# Shaping a nanobody against a DUF6922 protein

The target is a DUF6922 domain-containing protein from Cytophagales. Its binding site is largely helical, with a hydrophobic patch bordered by charged side chains.

Target sequence: MMLKLRRPLFWDIKESDIEKVIAESPEWVIPRVFDYGTLADIREVINLYGEEKTKEMLSRNKMKPLVRSMAYLFLQFDPEKRYAS

Starting nanobody: QVQLAESGGGLVQPGGSLRLSCSASGGNEELYIMGWYRQAPGKQRELVASILDLYGVVTNYADSVKGRFTISRDNVEKRVYLEMNNLKPEDTAVYYCNAVNRNDEYWGQGTQVTVSS

Predicted complex (target, then binder):
């Protein structure tokens, strides 16, 4: 079975559930990839869900510092105005 | 607790060069992202350059500095550098070092770069 994102990103998810989590839970998947993923993983998750969906999902909760920096650098998304002010 | 210290700023003539250095001390965590930002009087702070990976392979530059500035990092010494060539009056600003790990973000105090005849 070929997953759309790398399996190591889902260390706490039962393998049989990973595809469902990717398909149905972008609000969980996206911040996790920005926090724990490689730069290639971040590009892949943006490609998978699209730029606008990615920004929407990232904005639902307070971003951790690494996630916030990656959101700015990959998406120019800086809702807290920390980098371009 | 990471502390960032910048050095290498100063006064230089147009066309000149400077090398900024930023040292990180006091923390145990890896600094995933390291970079340089700048703020000129009356302007918003802007990205100059950043390194997005621990190996220094993935870099990001502002369009206004591409081809003139080079960012690099030394993970053994916990330093990030900005080599600035062919400096222009528009590069005049306070330059800030930035570093990010998973849970924390750090900023330096800034170093002044002035490009003037």
């Amino acid at each position: 079975m070929m997953l759309k994102l790398r399996r190591p990103l889902f260390w706490d998810i039962k393998e049989s559930d990973i595809e469902k989590v990717i398909a149905e839970s972008p609000e969980w998947v996206i911040p996790r990839v920005f926090d724990y993923g490689t730069l290639a993983d971040i590009r892949e998750v943006i490609n998978l869900y699209g730029e606008e969906k990615t920004k929407e999902m990232l904005s639902r909760n307070k971003m951790k510092p690494l996630v916030r920096s990656m959101a700015y650098l990959f998406l120019q998304f800086d809702p807290e105005k920390r980098y371009a002010s | 607790q990471v502390q960032l210290a910048e050095s290498g700023g100063g006064l230089v003539q147009p066309g000149g060069s400077l090398r900024l250095s930023c040292s990180a001390s006091g923390g145990n965590e890896e600094l995933y992202i390291m970079g340089w930002y700048r703020q000129a009087p009356g302007k918003q702070r802007e990205l100059v350059a950043s390194i997005l990976d621990l190996y220094g392979v993935v870099t990001n530059y502002a369009d206004s500095v591409k081809g003139r500035f080079t960012i690099s990092r030394d993970n053994v010494e916990k330093r990030v550098y900005l080599e600035m060539n062919n400096l222009k009056p528009e590069d005049t600003a306070v330059y800030y070092c930035n570093a990010v790990n998973r849970n924390d973000e750090y900023w330096g105090q800034g170093t002044q770069v002035t490009v003037s005849s």

All structures and binding effects described here are computed, and none is measured. Numbering runs sequentially along each chain, not by an antibody scheme. Every substitution is in the binder, and each candidate is compared with the working design, the best so far.

## CDR2 and the hydrophobic patch

Binder Leu52 rests against target Leu39, Leu73 and Phe74. What does leucine 52 to valine do?

Result: Predicted affinity holds steady, and the starting design stays. Valine keeps only target Leu39, but new contacts from binder Tyr55 and Arg102 may compensate.

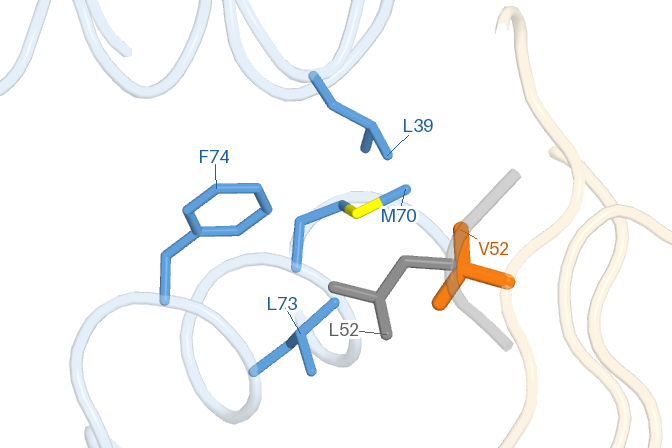
Leucine 52 to valine, with the old side chain gray, the new one orange, and target Leu39, Met70, Leu73 and Phe74 blue. Each close-up shows one of several predicted models, with close polar atoms joined by dashes; the discussion ignores those that don't recur across predictions.

What if leucine 52 to valine comes with valine 58 to leucine and asparagine 103 to aspartate? Binder Val58 touches target Leu39, while Asn103 grazes target Lys64 and Pro65.

Result: This better predicted binder becomes the working design. Leu58 reaches target Phe74, and Asp103 forms a salt bridge with target Lys64. Either could help, but their effects are not separated.

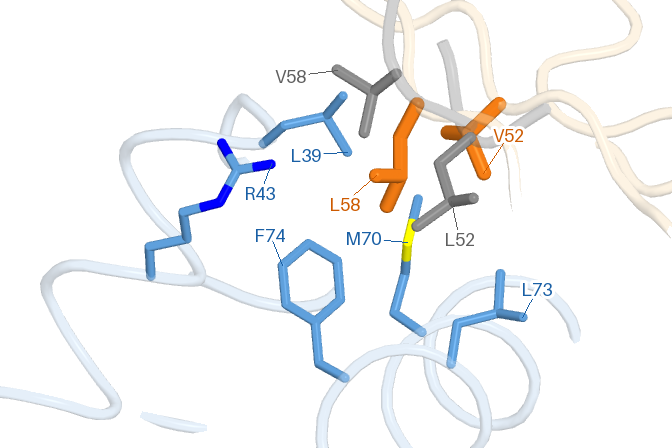
Leucine 52 to valine and valine 58 to leucine, near target Leu39, Leu73 and Phe74.

Binder Tyr55 leans on target Thr38. How does tyrosine 55 to glycine fare?

Result: Predicted affinity rises, and glycine is kept. It hardly reaches Thr38, but binder Leu54 gains a backbone-to-backbone hydrogen bond with target Leu39, and binder Ile33 and Val52 meet target Met70. Glycine's flexibility may let the loop settle closer.

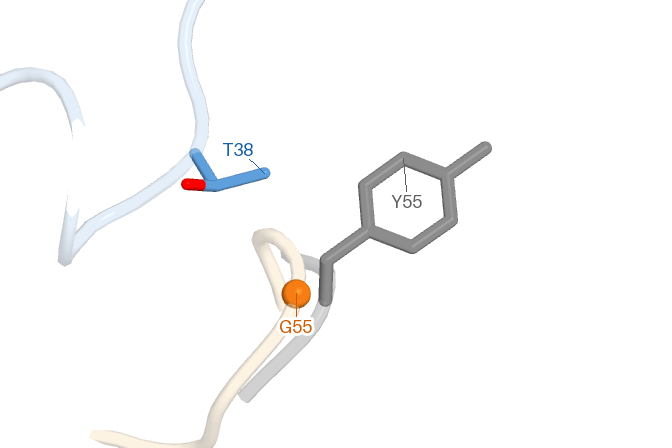
Tyrosine 55 to glycine, beside target Thr38.

## Across the three binding loops

Binder Gly55, Gly56 and Leu58 skim target Thr38 or Leu39, while binder Arg102 pairs with target Asp35 and lies against its neighbor Tyr36. What follows from glycine 55 to valine, glycine 56 to methionine, leucine 58 to proline and arginine 102 to lysine?

Result: The candidate is far less likely to bind, by the model, and is dropped. It cannot be placed reliably on the target, so a stiffened CDR2 and lost arginine hydrogen bonds are only possible explanations.

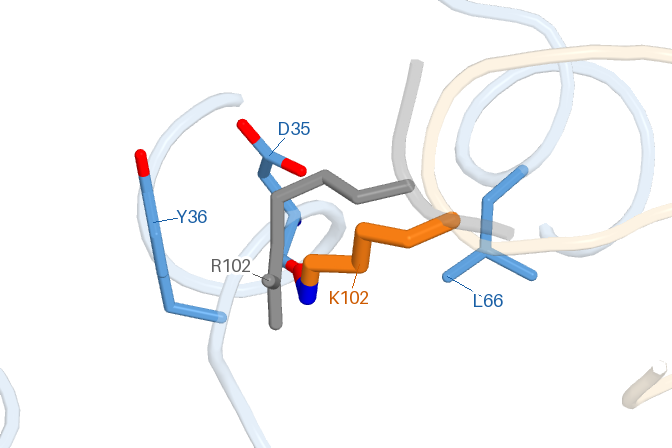
Arginine 102 to lysine, with target Asp35, Tyr36 and Leu66.

Binder Asn101 only brushes target Pro65 and Leu66. Does asparagine 101 to serine matter?

Result: The substitution is computed to be favorable and is carried forward. Serine makes the same faint contacts, which leaves the gain unexplained.

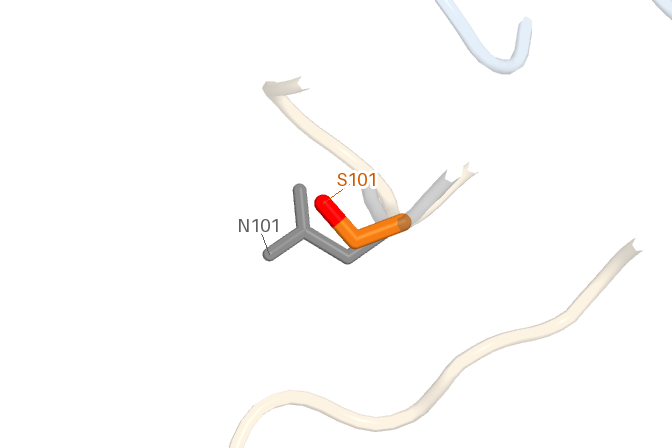
Asparagine 101 to serine, with no target residue close enough to draw.

Binder Ile33 sits against target Leu66 and Met70. What about isoleucine 33 to leucine?

Result: It is predicted to strengthen binding and joins the working design. Leucine only grazes target Ser69, Met70 and Leu73, so added packing does not explain the benefit.

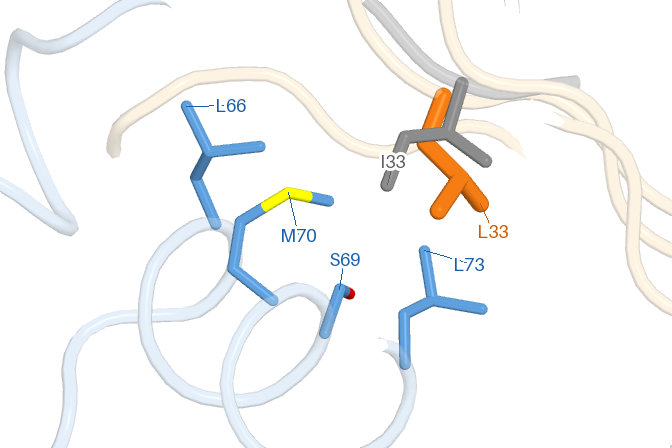
Isoleucine 33 to leucine, among target Leu66, Ser69, Met70 and Leu73.

Binder Tyr32 contacts target Leu66, Val52 contacts target Met70 and Leu73, and Glu105 forms salt bridges with target Arg68 and Arg82. How do tyrosine 32 to phenylalanine, valine 52 to threonine and glutamate 105 to aspartate fare together?

Result: Predicted affinity falls, and none is kept. Phe32 and Asp105 retain their partners, while Thr52 loses target Leu73. A hydroxyl in the hydrophobic patch or the shorter acid could be responsible.

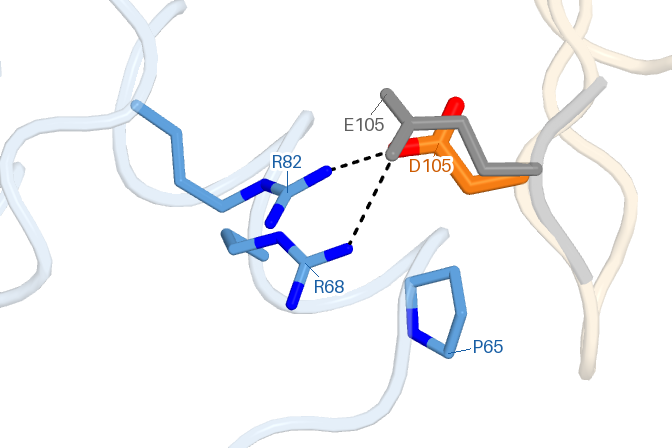
Glutamate 105 to aspartate, with target Pro65, Arg68 and Arg82.

Binder Asp53 has no stable target contact. What does aspartate 53 to glutamate change?

Result: Predicted binding is about the same, so aspartate stays. Glutamate preserves the charge and likewise finds no partner.

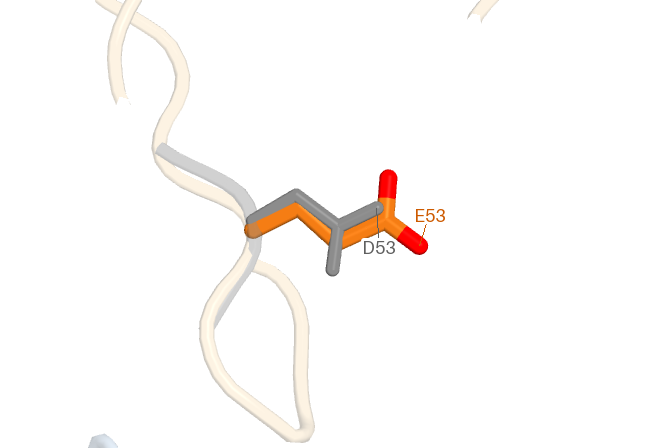
Aspartate 53 to glutamate, with no target residue near enough to show.

Binder Tyr32 meets target Leu66, Ser101 skims target Pro65 and Leu66, and Asp103 pairs with target Lys64. What happens with tyrosine 32 to glutamate, serine 101 to asparagine and aspartate 103 to proline?

Result: This much poorer predicted binder is set aside. Glu32 still touches Leu66, but Pro103 loses the salt bridge, and binder Arg102 loses its own with target Asp35. These losses probably add to the cost of undoing Ser101.

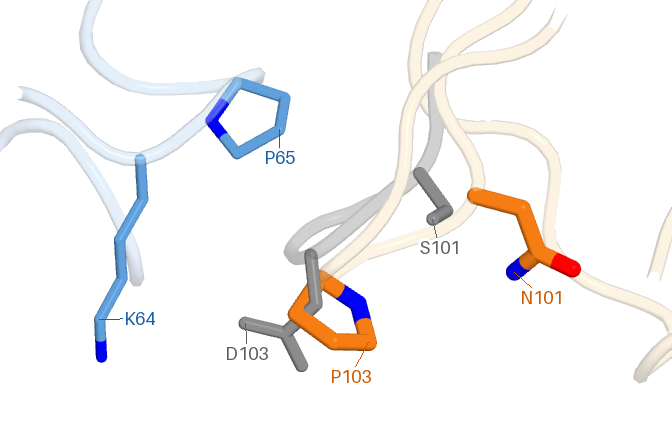
Aspartate 103 to proline and serine 101 to asparagine, near target Lys64 and Pro65.

Binder Leu54 contacts target Thr38, Leu39 and Met70, Val100 covers target Pro65 and Leu66, and Arg102 engages target Asp35, Tyr36 and Leu66. What of leucine 54 to isoleucine, valine 100 to histidine and arginine 102 to isoleucine?

Result: The set is computed to be strongly unfavorable and is discarded. No dependable bound structure emerges. Isoleucine cannot replace arginine's salt bridge, though any of the three may contribute.

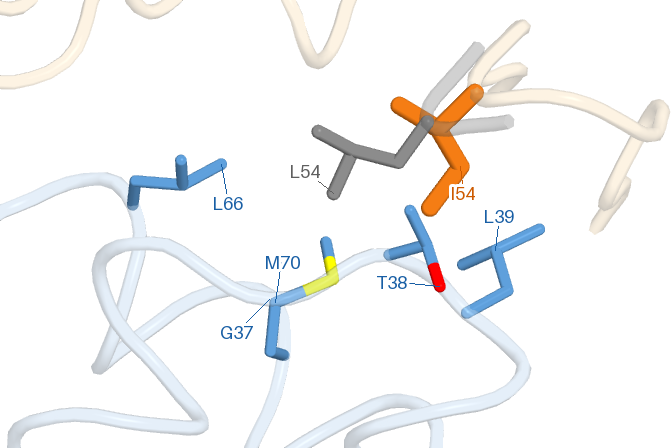
Leucine 54 to isoleucine, laid onto the working design's pose beside target Thr38, Leu39 and Met70.

Binder Val52 lies against target Met70 and Leu73. How does valine 52 to phenylalanine turn out?

Result: Predicted affinity falls sharply, so valine stays. The ring contacts target Leu39 and Met70, while binder Leu54 loses target Thr38. Since leucine and valine performed alike earlier, the rigid, bulkier ring may displace the loop.

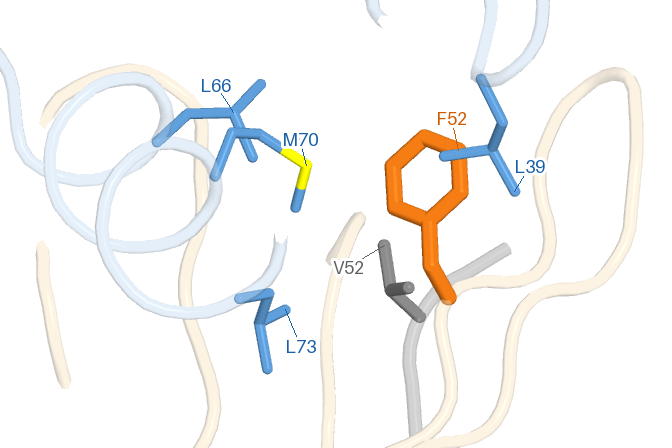
Valine 52 to phenylalanine, among target Leu39, Leu66, Met70 and Leu73.

Binder Tyr32 and, faintly, Ser101 touch target Leu66, while Glu105 bridges target Arg68 and Arg82. What comes of tyrosine 32 to phenylalanine, serine 101 to asparagine and glutamate 105 to serine?

Result: Together they are predicted to weaken binding greatly and are dropped. Phe32 and Asn101 keep the old contacts, but Ser105 loses both salt bridges. That loss is a likely cause, alongside the reversal at position 101.

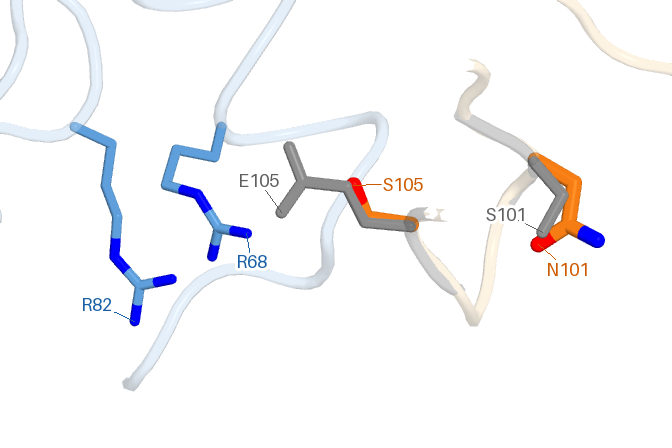
Glutamate 105 to serine and serine 101 to asparagine, with target Arg68 and Arg82.

## CDR1 and the charged rim

Binder Glu29 makes no lasting target contact. Does glutamate 29 to serine have an effect?

Result: Predicted affinity hardly moves, and the working design stands. Serine has no partner either, suggesting that this charge matters little.

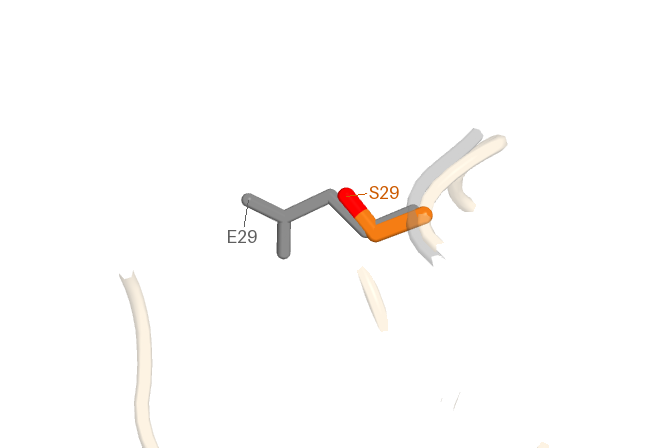
Glutamate 29 to serine, with no target residue within drawing range.

Binder Asn28 also lacks a steady partner, whereas Tyr32 rests on target Leu66. What about asparagine 28 to serine, glutamate 29 to serine and tyrosine 32 to alanine?

Result: The combination is computed to be neutral and is not adopted. Ala32 still reaches Leu66, so the ring seems dispensable, although binder Leu54 loses target Met70.

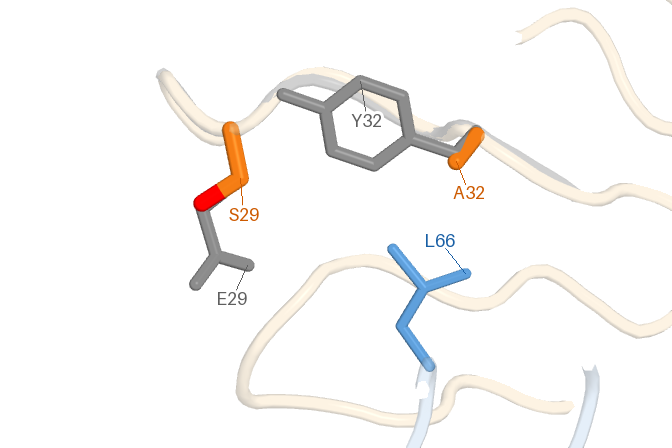
Tyrosine 32 to alanine and glutamate 29 to serine, with target Leu66.

Binder Arg102 forms a salt bridge with target Asp35, contacts target Tyr36, and hydrogen-bonds to the target backbone at Asp35 and Leu66. What does arginine 102 to glutamate do?

Result: By the model, this candidate is much less likely to bind, and arginine remains. Glutamate pairs with target Lys64 but gives up all those contacts. Repulsion from Asp35 probably turns it away.

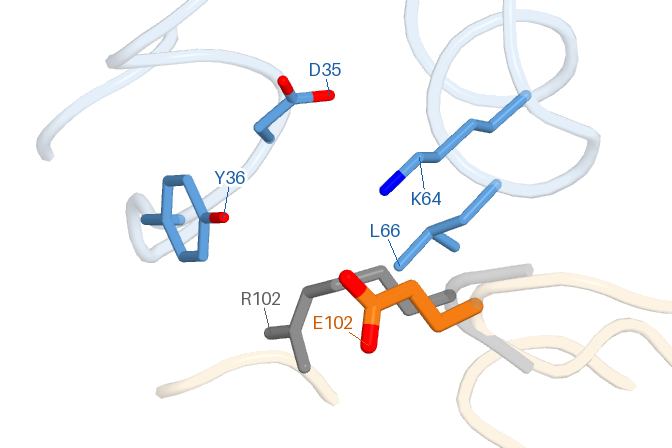
Arginine 102 to glutamate, with target Asp35, Tyr36, Lys64 and Leu66.

## Around target Leu73 and Leu39

Binder Glu29 and Glu30 have no steady partners, Tyr32 touches target Leu66, and Ser50 grazes target Leu73. How do glutamate 29 to serine, glutamate 30 to tyrosine, tyrosine 32 to alanine and serine 50 to leucine fare?

Result: Predicted affinity rises, and all four are kept. Leu50 settles against Leu73, and binder Tyr37 trades target Tyr83 for a hydrogen bond with target Arg82. The substitutions at 29 and 32 appeared neutral earlier, so greater reach at 50 may help, though Tyr30 cannot be excluded despite lacking contacts.

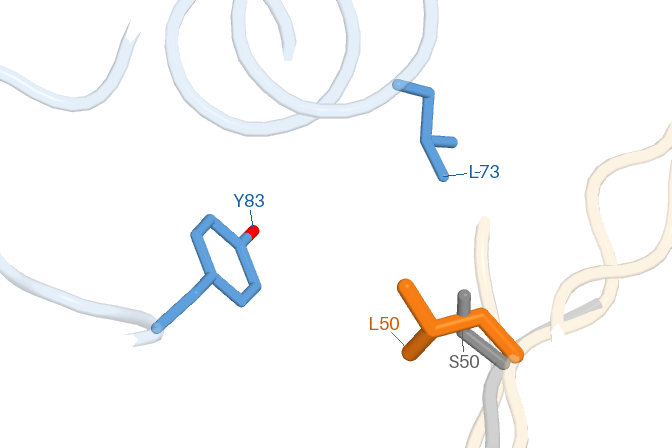
Serine 50 to leucine, beside target Leu73 and Tyr83.

Binder Leu54 lies on target Thr38 and Leu39, with a backbone hydrogen bond to the latter. What follows from leucine 54 to glutamate?

Result: The candidate is a far poorer predicted binder, so leucine stays. Glutamate merely skims target Gly37, Thr38 and Leu39, and the hydrogen bond disappears. Burying a charge against this largely nonpolar surface is probably costly.

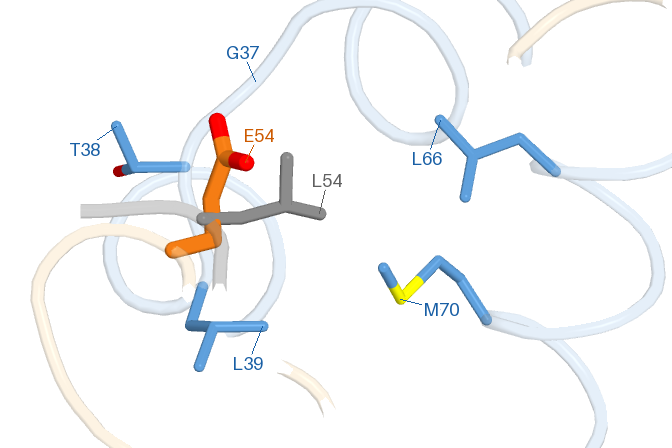
Leucine 54 to glutamate, near target Gly37, Thr38 and Leu39.

Binder Leu50 presses on target Leu73. How does leucine 50 to glutamine compare?

Result: Predicted binding is little changed, and leucine is retained. Glutamine lightly touches target Tyr72, Leu73 and Tyr83, while binder Tyr37 loses target Arg82. Neither that hydrogen bond nor close packing at 50 appears essential.

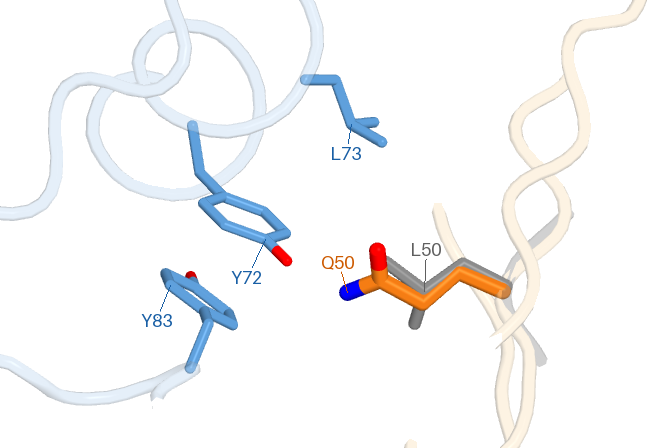
Leucine 50 to glutamine, with target Tyr72, Leu73 and Tyr83.

## The whole interface

The best design overall is the candidate that introduces binder Ser29, Tyr30, Ala32 and Leu50. It also carries Leu33, Val52, Gly55, Leu58, Ser101 and Asp103. It is a far better predicted binder than the start, with a confidently modelled interface.

Final nanobody: QVQLAESGGGLVQPGGSLRLSCSASGGNSYLALMGWYRQAPGKQRELVALIVDLGGVLTNYADSVKGRFTISRDNVEKRVYLEMNNLKPEDTAVYYCNAVSRDDEYWGQGTQVTVSS

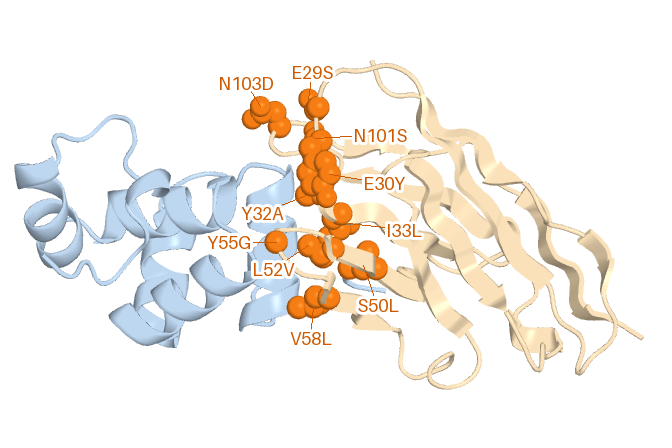
The final complex, with the target pale blue, the binder pale orange, and side chains that differ from the start as orange spheres.

At the rim, the predictions favor complementary charges in CDR3: arginine at 102 for target Asp35, aspartate at 103 for target Lys64, and glutamate at 105 for target Arg68 and Arg82. Only position 102 is tested alone.

Over the hydrophobic patch, they favor leucine at binder position 54 against target Leu39, a modest aliphatic side chain at 52, and glycine at 55. Binder Val100 covers target Pro65 and Leu66, and binder Leu50 and Leu58 meet target Leu73, although position 50 also accepts glutamine. Binder Leu33 and Ser101 are favored for reasons the contacts do not reveal.

The predictions argue against an aromatic ring at binder position 52, an acid at 54 or 102, and combinations that remove the CDR3 salt bridges.